Substitutions in a three-stranded-site minibinder for a DUF7683 domain protein

The target is a DUF7683 domain-containing protein from the Rhizobium/Agrobacterium group; the sequence shown may be one domain of it.

Target: MQKVERYIASFEKTGSRLLIKKVRIPGDDLEYLKTIFAVKDDDPCMYDYYDLTEDLAEKLIERYGFEFSFSEFDYALGAEAV

The binder is a 78-residue minibinder. Starting design: MVIRVKLSDDGKTLTIYPQNVPPDATERNIRSQAKIILKYAKLFEKRNGLPLDIVVEASDPEVAEILRRELEAFLSSQ

This is the structural model for those sequences.
Amino acid sequence: MQKVERYIASFEKTGSRLLIKKVRIPGDDLEYLKTIFAVKDDDPCMYDYYDLTEDLAEKLIERYGFEFSFSEFDYALGAEAV
Amino acid sequence: MVIRVKLSDDGKTLTIYPQNVPPDATERNIRSQAKIILKYAKLFEKRNGLPLDIVVEASDPEVAEILRRELEAFLSSQ
């Protein structure tokens, strides 16, 4: 059985070096995430990367308490095996 | 992250490589992650005037071919 964690990757917009960080999404909320990201049937495990919009970020703040700064970062949701 | 990145000490070479790839991940999943990483790396390059050389490292030959093809397609679209 494969265990997978999902995370928010942040990509710094400006600076002297490309900086990529990730913050783990807690819990096992796959069906919730698939719903708000409108994941299509061709990615049933949600293993693709998905760009984060400000609307999606608002939902993630409400549910998980994340902080976002779209003036400084681009964001995407990803998955990795654990 | 299925597709990870590492940046060289001088900040000029970005290596993309797979790590912790779920065994049931498809070729499309791997390409999707590579595309997003390449997109944001190029946006950073453009925003900051910092040219990046992008290279692939992978020990699994099937994954290496997927990533190499995606990088070639990305560069061709420039």

Structures and outcomes here are computed, not measured: the effects come from a structure prediction model, and real binding may differ.

The site on the target combines strand residues (V4, Y7, F11, E12, I20, K22, D74, A76, A79, E80, A81) with loop residues (Q2, K13 to L18, D42, D43, Y47, D48, Y49, D51). It offers greasy and aromatic patches, a cluster of acids, and a few positive charges at K13, R17 and K22. The starting binder meets it with its first strand (around V2 to L7), the loop from N20 to A25, and a long helix (R28 to N48). In the helix, I36 and I37 lie against target Y49, F44 covers the K13 to L18 loop, and R28, K39 and R47 pair with target acids. Each step below starts from the parent, the best design so far.

The first step is N20I/Q33I. In the parent, N20 sits in a loop, pairs backbone to backbone with target A81 and lies against it. Q33, on the helix, touches target Y49 and its side chain hydrogen-bonds to the backbones of target Y47 and A79. After N20I/Q33I, the predicted affinity for the target is lower, and the parent stays. I20 still touches A81 and I33 still touches Y49, but the hydrogen bonds at both positions are gone, as are M1's contacts with target Y7 and Y49. A likely reason is that isoleucine's side chain cannot hydrogen-bond as glutamine's does.

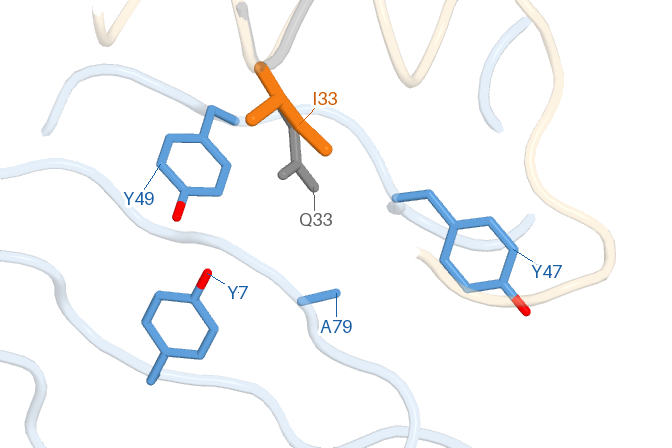
Q33I in close-up, with the old side chain in gray, the new one in orange and target residues Y7, Y47, Y49 and A79 in blue. Each close-up shows one of several predicted models, with close polar atoms joined by dashes; the description keeps to bonds found in a majority of the models.

The next step is D24W/I36D/R47K. D24, in a loop, hydrogen-bonds to target Y47 and rests on it; I36, on the helix, lies against target Y49; R47, near the helix end, forms a salt bridge with target D74 while sitting close to the like charge of target K13. In the D24W/I36D/R47K variant, recognition of the target is predicted to be far poorer than in the parent, which is kept. The model does not settle on a placement, so there are no new contacts to read. One plausible cause is I36D, which puts a charge where a greasy side chain met an aromatic ring.

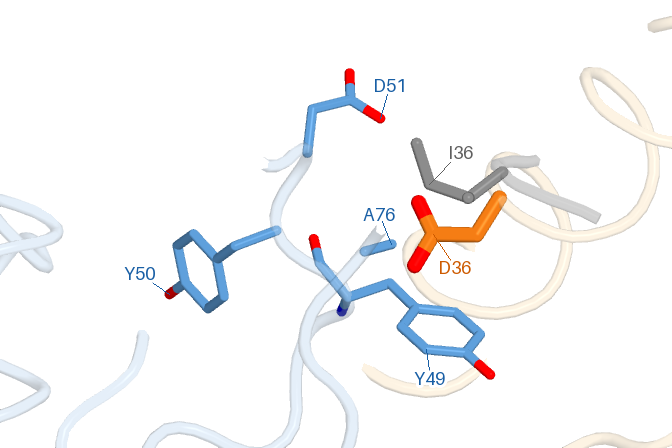
I36D in close-up, the variant laid onto the earlier design's pose, with target residues Y49, Y50, D51 and A76.

Next comes V5A/L7A/L14Q/A25L. In the parent, V5 and L7 on the first strand touch target I20 and R17, L14 on the second strand touches target L18, and A25 in the loop only grazes target Y47. V5A/L7A/L14Q/A25L and predicted binding to the target. Direction: none, or close to it. The parent stays. A5 now only grazes I20, A7 and Q14 keep their contacts, and L25 rests more fully on Y47. The larger side chain at 25 may offset what is lost at 5, along with hydrogen bonds from S8, D9 and N20, but the step cannot separate the four.

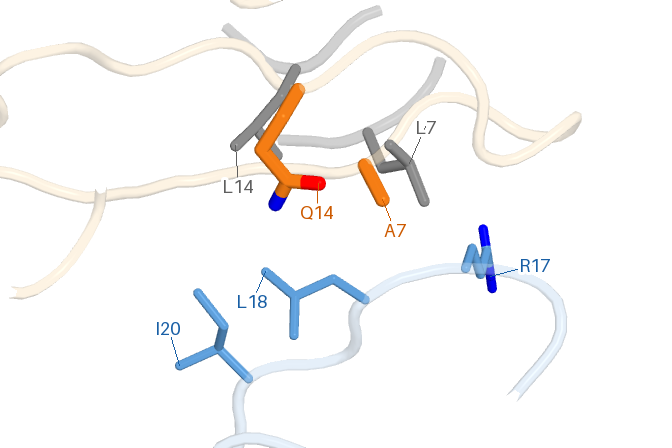
L7A and L14Q in close-up, with target residues R17, L18 and I20.

The next step is D24F/R28M/I37L/N48D. D24 bonds to target Y47. R28, early in the helix, forms salt bridges with target D43 and D48 and hydrogen-bonds to the backbone of D42. I37 lies on target Y49, and N48's side chain bonds to the backbones of target K13 and G15. D24F/R28M/I37L/N48D seems, by prediction, to diminish affinity greatly, and the parent is unchanged. Again no reliable placement emerges. R28M is a reasonable suspect, since methionine has no charge to offer a cluster of acids, but the four changes arrive together.

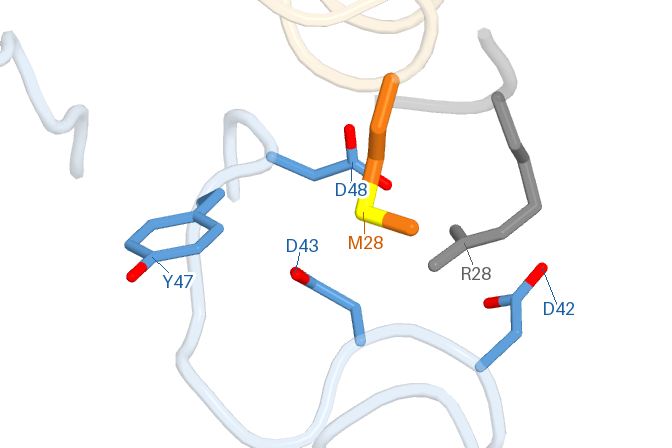
R28M in close-up, with target residues D42, D43, Y47 and D48.

Then F44P/L50F. F44, on the helix, covers target K13, T14, G15, R17 and L18; L50, in the loop after it, touches target S16. After F44P/L50F, the predicted affinity for the target is about the same, and the parent is kept. Neither P44 nor F50 holds a steady contact, and the binder moves on the target. M1 now pairs backbone to backbone with target A79, and V2 touches target Y7 and E80. These new contacts at the start of the first strand may make up for those lost at the helix end.

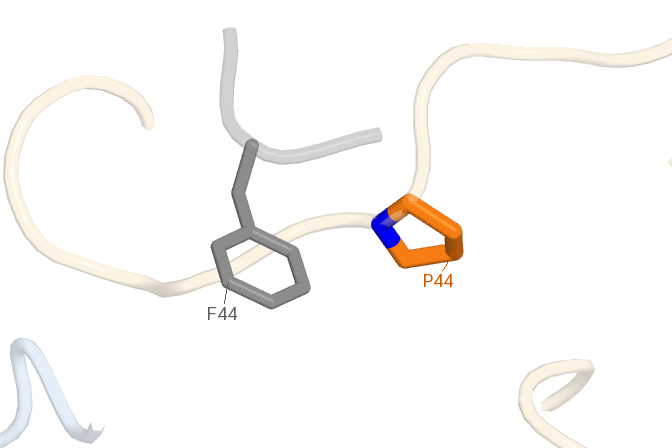
F44P in close-up, the old binder laid onto the new pose; no target residue is close enough to be drawn.

The next step is L7V/S32N. L7, on the first strand, touches target R17. S32, on the helix, touches target D48, and its side chain hydrogen-bonds to the backbone of target Y49. In the L7V/S32N variant, recognition of the target is predicted to be improved over the parent, and this design becomes the new parent. V7 touches R17 and L18, and its backbone hydrogen-bonds to R17. N32 keeps both contacts of the serine. Valine's branched side chain suits a strand, which may help here, though the two substitutions are not tested apart.

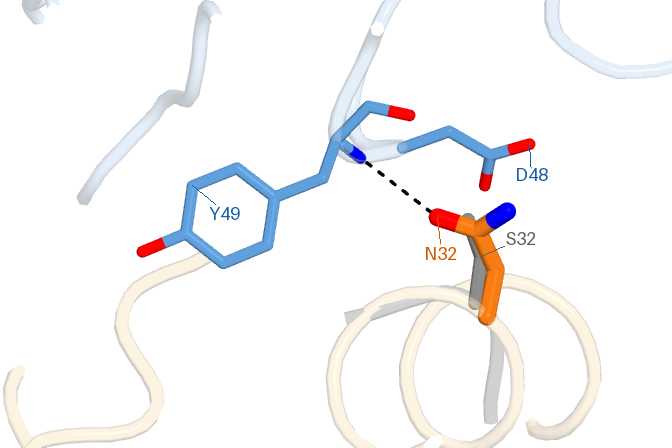
S32N in close-up, with target residues D48 and Y49.

From the new parent, the next step is M1F/R4Y/F44I/L50V. M1's backbone hydrogen-bonds to target Y7 and A79; R4, on the first strand, sits near the like charge of target K22; F44 covers the K13 to L18 loop; L50 touches target S16. M1F/R4Y/F44I/L50V and predicted binding to the target. Direction: downward. The parent stays. The binder shifts, F1 keeps only the A79 pairing, Y4 grazes K22, and neither I44 nor V50 holds a steady contact. Isoleucine is smaller than phenylalanine and has no ring, so it may fill this part of the site less well.

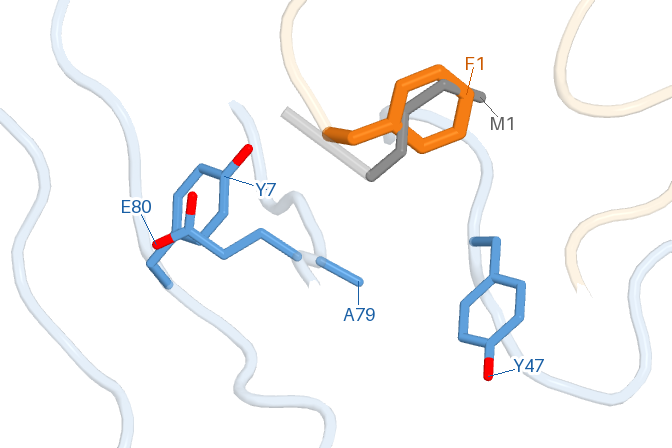
M1F in close-up, with target residues Y7, Y47, A79 and E80.

Next is N32F/F44H. N32 touches target D48 and bonds through its side chain to the backbone of Y49, while F44 still covers K13, T14, G15, R17 and L18. N32F/F44H seems, in the model, to diminish affinity, and the parent is retained. F32 touches target K40 and D48 but loses the bond to Y49. H44 reaches only R17 and L18. Histidine is more polar than phenylalanine, which may suit this greasy contact less.

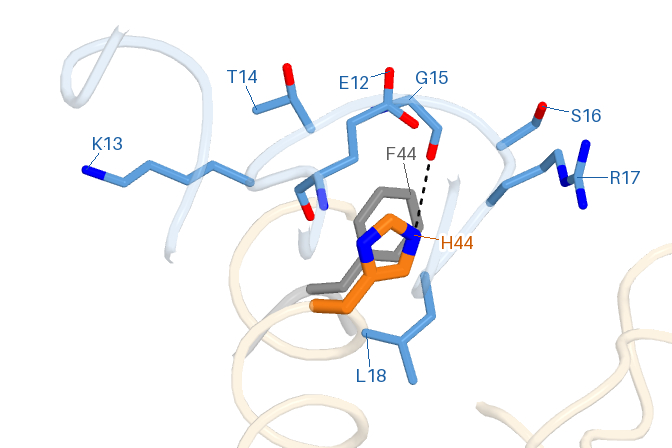
F44H in close-up, with target residues E12, K13, T14, G15, S16, R17 and L18.

The next step is I37H/Y40N/F44Y. I37 lies on target Y49; Y40, midway along the helix, touches target F11 and D74 and hydrogen-bonds to D51; F44 covers the K13 to L18 loop. After I37H/Y40N/F44Y, the predicted affinity for the target is lower, and the parent stays. The binder shifts again. H37 still meets Y49, N40 turns to target R17, and Y44 touches only S16 and L18. Asparagine is smaller than tyrosine and has no ring, which may explain why the contact with F11 disappears.

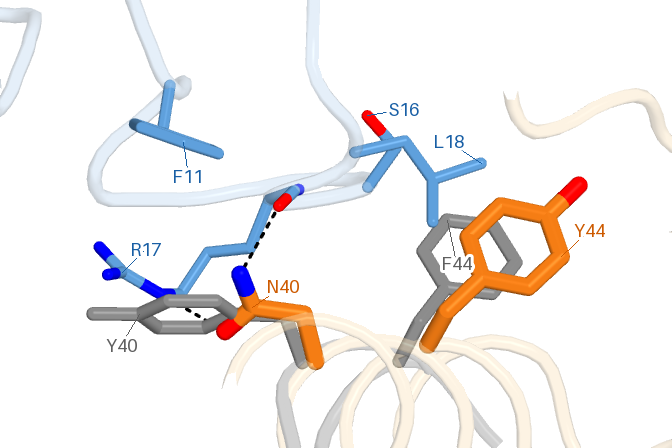
F44Y and Y40N in close-up, the old binder laid onto the new pose, with target residues F11, S16, R17 and L18.

Then V5L/P23E/K35R/L52F. V5 touches target I20, and P23, in the loop, touches target Q2. K35 on the helix and L52 in the loop beyond it have no steady contact. In the V5L/P23E/K35R/L52F variant, recognition of the target is predicted to be better than in the parent, and it takes over as parent. L5 reaches both L18 and I20, E23 keeps Q2 and adds a backbone hydrogen bond to it, R35 still touches nothing, and F52 grazes L18. The longer greasy side chain at 5 probably helps, but the step does not isolate it.

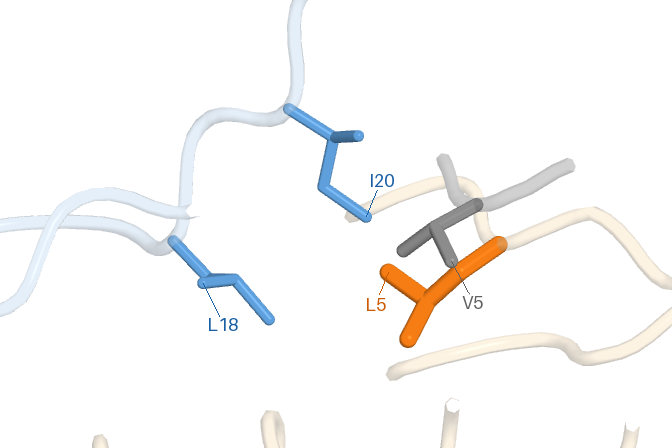
V5L in close-up, with target residues L18 and I20.

The next step is I36A/Y40L/L43K. I36 lies on target Y49, Y40 touches F11 and D74 and bonds to D51, and L43 has no steady contact. I36A/Y40L/L43K and predicted binding to the target. Direction: strongly downward. The parent is kept. A36 still touches Y49, L40 touches F11, Y49 and D74, and K43 grazes D74. The bond to D51 is gone, Q33 no longer rests on Y49, and N32 bonds to D48 instead of the Y49 backbone. Alanine's small side chain may leave Y49 less well covered.

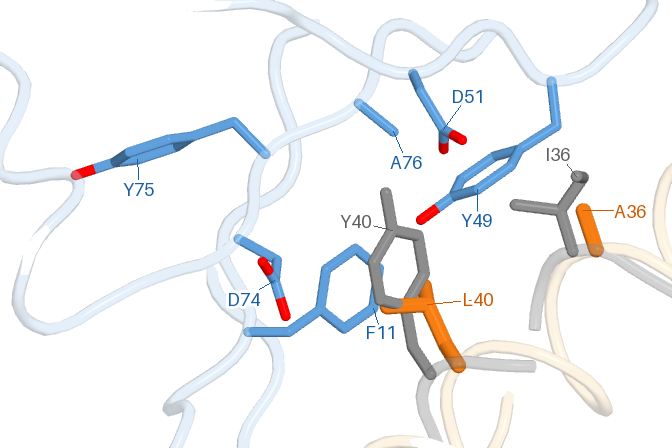
Y40L and I36A in close-up, with target residues F11, Y49, D51, D74, Y75 and A76.

Next is I16V/Y40L. I16, on the second strand, has no steady contact with the target, and Y40 is as before. I16V/Y40L seems, by prediction, to diminish affinity greatly, so the parent does not change. V16 still touches nothing, and L40 keeps F11 but not D74 or D51. On the first strand, L5 loses I20, and V7 loses L18 and its backbone bond to R17. Leucine has no hydroxyl to bond with D51, yet the losses on the strand may matter as much; the contacts do not settle it.

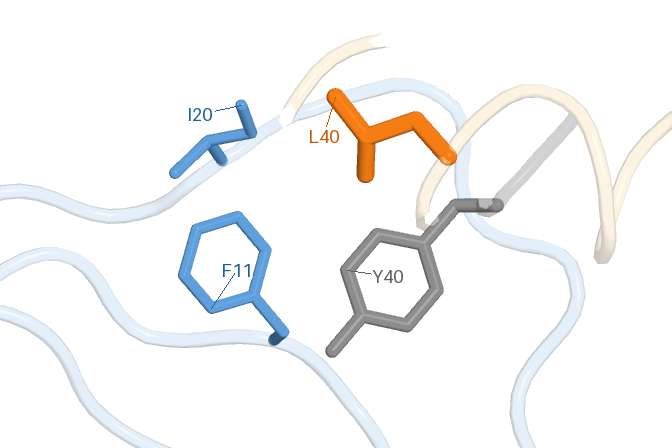
Y40L in close-up, the old binder laid onto the new pose, with target residues F11 and I20.

Then G11Y/P22K/N32A/F52M. G11, in a loop, grazes target R17; P22 touches target V4, Y47 and A81; N32 touches D48 and bonds to the Y49 backbone; F52 grazes L18. After G11Y/P22K/N32A/F52M, the predicted affinity for the target is far lower, and the parent remains. The model finds no dependable placement. P22K may contribute, as it sets a charged side chain among mostly greasy neighbors.

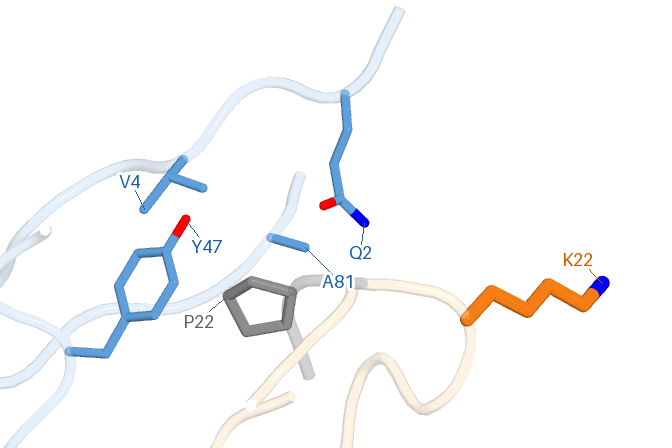
P22K in close-up, the variant laid onto the earlier design's pose, with target residues Q2, V4, Y47 and A81.

The next step is V2L/R4K/A25S/K39M. V2 grazes target Y7, A79 and E80; R4 sits near K22; A25 touches Y47; and K39, on the helix, forms a salt bridge with target D51. In the V2L/R4K/A25S/K39M variant, recognition of the target is predicted to be far poorer than in the parent, which stays. No trustworthy placement results. Methionine cannot form the salt bridge to D51, which may be part of the cause.

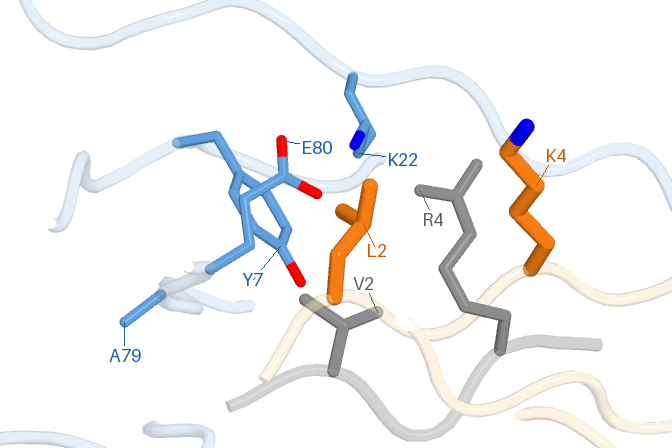
V2L and R4K in close-up, the variant laid onto the earlier design's pose, with target residues Y7, K22, A79 and E80.

Next is I3F/Q33S/Y40L. I3, on the first strand, grazes target Y49. Q33 rests on Y49 and bonds to the Y47 backbone, and Y40 touches F11 and D74 and bonds to D51. I3F/Q33S/Y40L and predicted binding to the target. Direction: upward. This design becomes the parent. F3 now rests on Y49 and its backbone hydrogen-bonds to it, S33 bonds to the Y49 backbone, and L40 keeps F11 and D74 without the bond to D51. The ring at position 3 probably suits its aromatic neighbor, but credit is shared among the three.

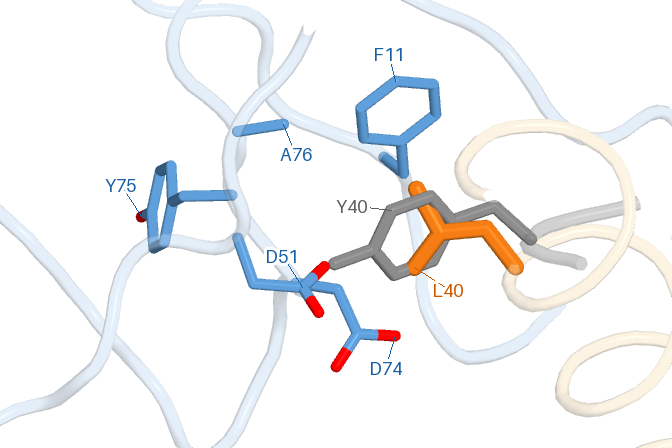
Y40L in close-up, with target residues F11, D51, D74, Y75 and A76.

The next step is V7D/S33V/I36L/R47N. V7 touches target R17 and bonds to it through its backbone, S33 bonds to the Y49 backbone, I36 lies on Y49, and R47 pairs with D74. V7D/S33V/I36L/R47N seems, in the model, to diminish affinity greatly, and the parent is kept. D7 gains a salt bridge with R17, V33 touches D48 and Y49, L36 still meets Y49, and N47 bonds to the K13 backbone. F3 loses Y49 and K39 loses D51. Asparagine has no charge to pair with D74, which may outweigh the new salt bridge.

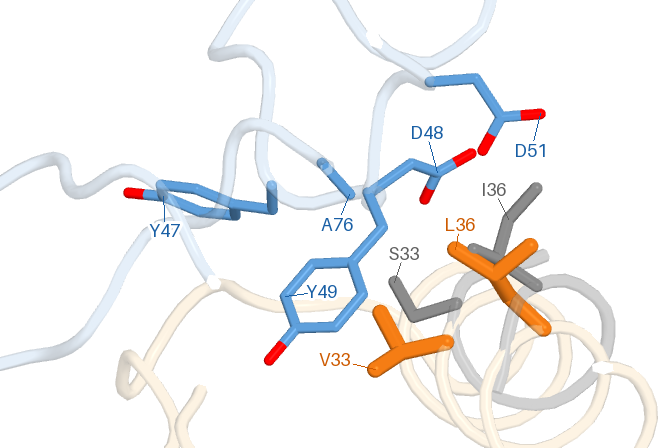
S33V and I36L in close-up, with target residues Y47, D48, Y49, D51 and A76.

Then N29I/F44Y/R47H/N48K. N29, on the helix, hydrogen-bonds to target D43 and D48 and touches Y47. F44 covers E12 to S16 and L18, R47 pairs with D74, and N48 bonds to the K13 and G15 backbones. After N29I/F44Y/R47H/N48K, the predicted affinity for the target is far lower, and the parent stays. The placement is too uncertain to read. Isoleucine cannot hydrogen-bond to the two acids, a probable part of the loss.

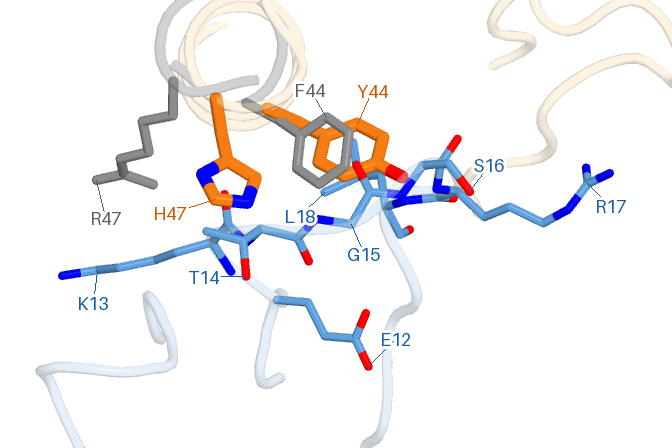
F44Y and R47H in close-up, the variant laid onto the earlier design's pose, with target residues E12, K13, T14, G15, S16, R17 and L18.

The next step is N20G/S33T/F44Y. N20 hydrogen-bonds to target E80, pairs with the A81 backbone and touches A81; S33 and F44 are as in the parent. In the N20G/S33T/F44Y variant, recognition of the target is predicted to be far poorer than in the parent, which is retained. G20 keeps only the backbone pairing, and T33 keeps both serine contacts. Y44 touches K13, T14, R17 and L18 and bonds to the backbones of G15, R17 and L18, but F3 loses Y49. Glycine has no side chain to reach E80, though that alone may not explain so large a drop.

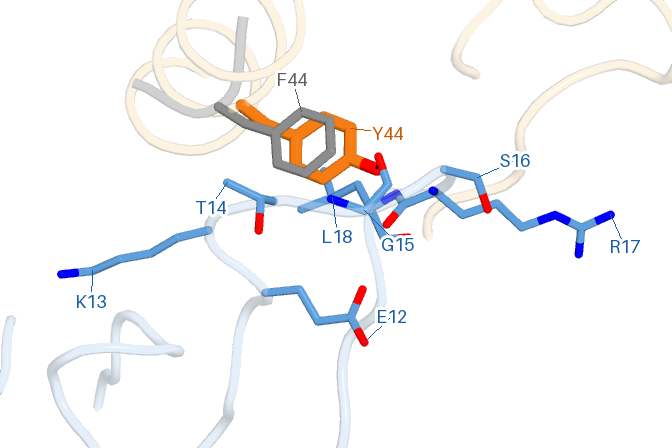
F44Y in close-up, with target residues E12, K13, T14, G15, S16, R17 and L18.

Next is A41V/L50V. A41, on the helix, grazes target L18, and L50 touches S16. A41V/L50V and predicted binding to the target. Direction: none, or nearly so. The parent stays. V41 still grazes L18, V50 has no steady contact, and F3's backbone loses its bond to Y49. The contact between L50 and S16 probably carries little weight.

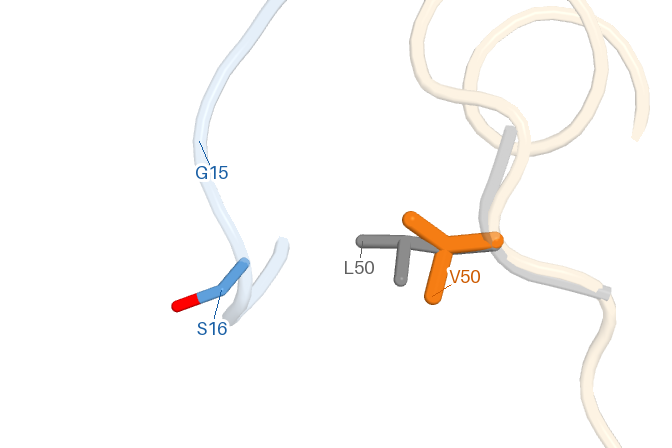
L50V in close-up, with target residues G15 and S16.

The best design is therefore the one from I3F/Q33S/Y40L, which also carries V5L, L7V, P23E, S32N, K35R and L52F. It is predicted to bind far better than the starting design, and its interface is modelled with confidence. Final design: MVFRLKVSDDGKTLTIYPQNVPEDATERNIRNSARIILKLAKLFEKRNGLPFDIVVEASDPEVAEILRRELEAFLSSQ

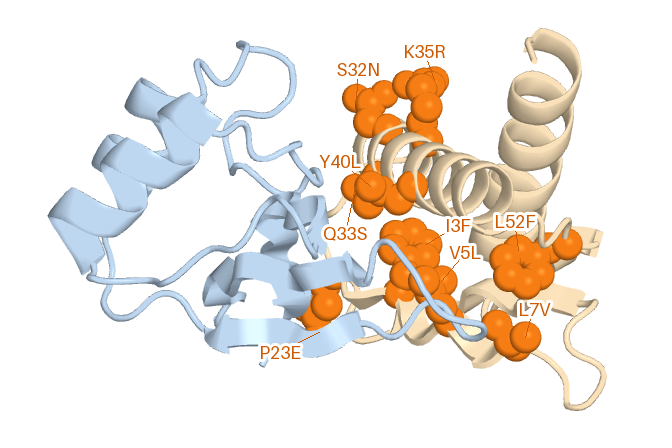
The whole final complex, with the target in pale blue, the binder in pale orange and the side chains that differ from the start as orange spheres.

Taken together, the predictions favor a binder that matches each part of this target with a different chemistry. On the first strand they favor greasy side chains: a phenylalanine at 3 against target Y49, a leucine at 5 over L18 and I20, and a valine at 7 beside R17. Alanines at 5 and 7 are tolerated in one combination, while an aspartate at 7 appears only in a much weaker one. On the helix, I36 and I37 cover Y49, and every variant that changes I36 is predicted to be far worse, always in company. F44 fills the K13 to L18 loop; isoleucine, histidine and tyrosine there all come with losses, and proline is neutral only with the binder moved. Position 40 depends on its partners: leucine belongs to the best design but also to two much weaker ones.

Around the acids, the predictions favor keeping the positive charges of R28, K39 and R47 near D42, D51 and D74, and the side chains of N29 and N32 that hydrogen-bond to D43 and D48. At 33, a small polar serine does well; isoleucine and valine come with losses, and so does threonine, although it keeps serine's contacts. In the loop, N20 and D24 are best left polar, to reach E80 and Y47, and P22 is best left uncharged. Position 50 looks free to vary. What to avoid is a charge set against Y49, a greasy side chain facing the acids, and a smaller or more polar replacement for F44. Most of these substitutions were tried in groups, so each lesson is a lean, not a proof.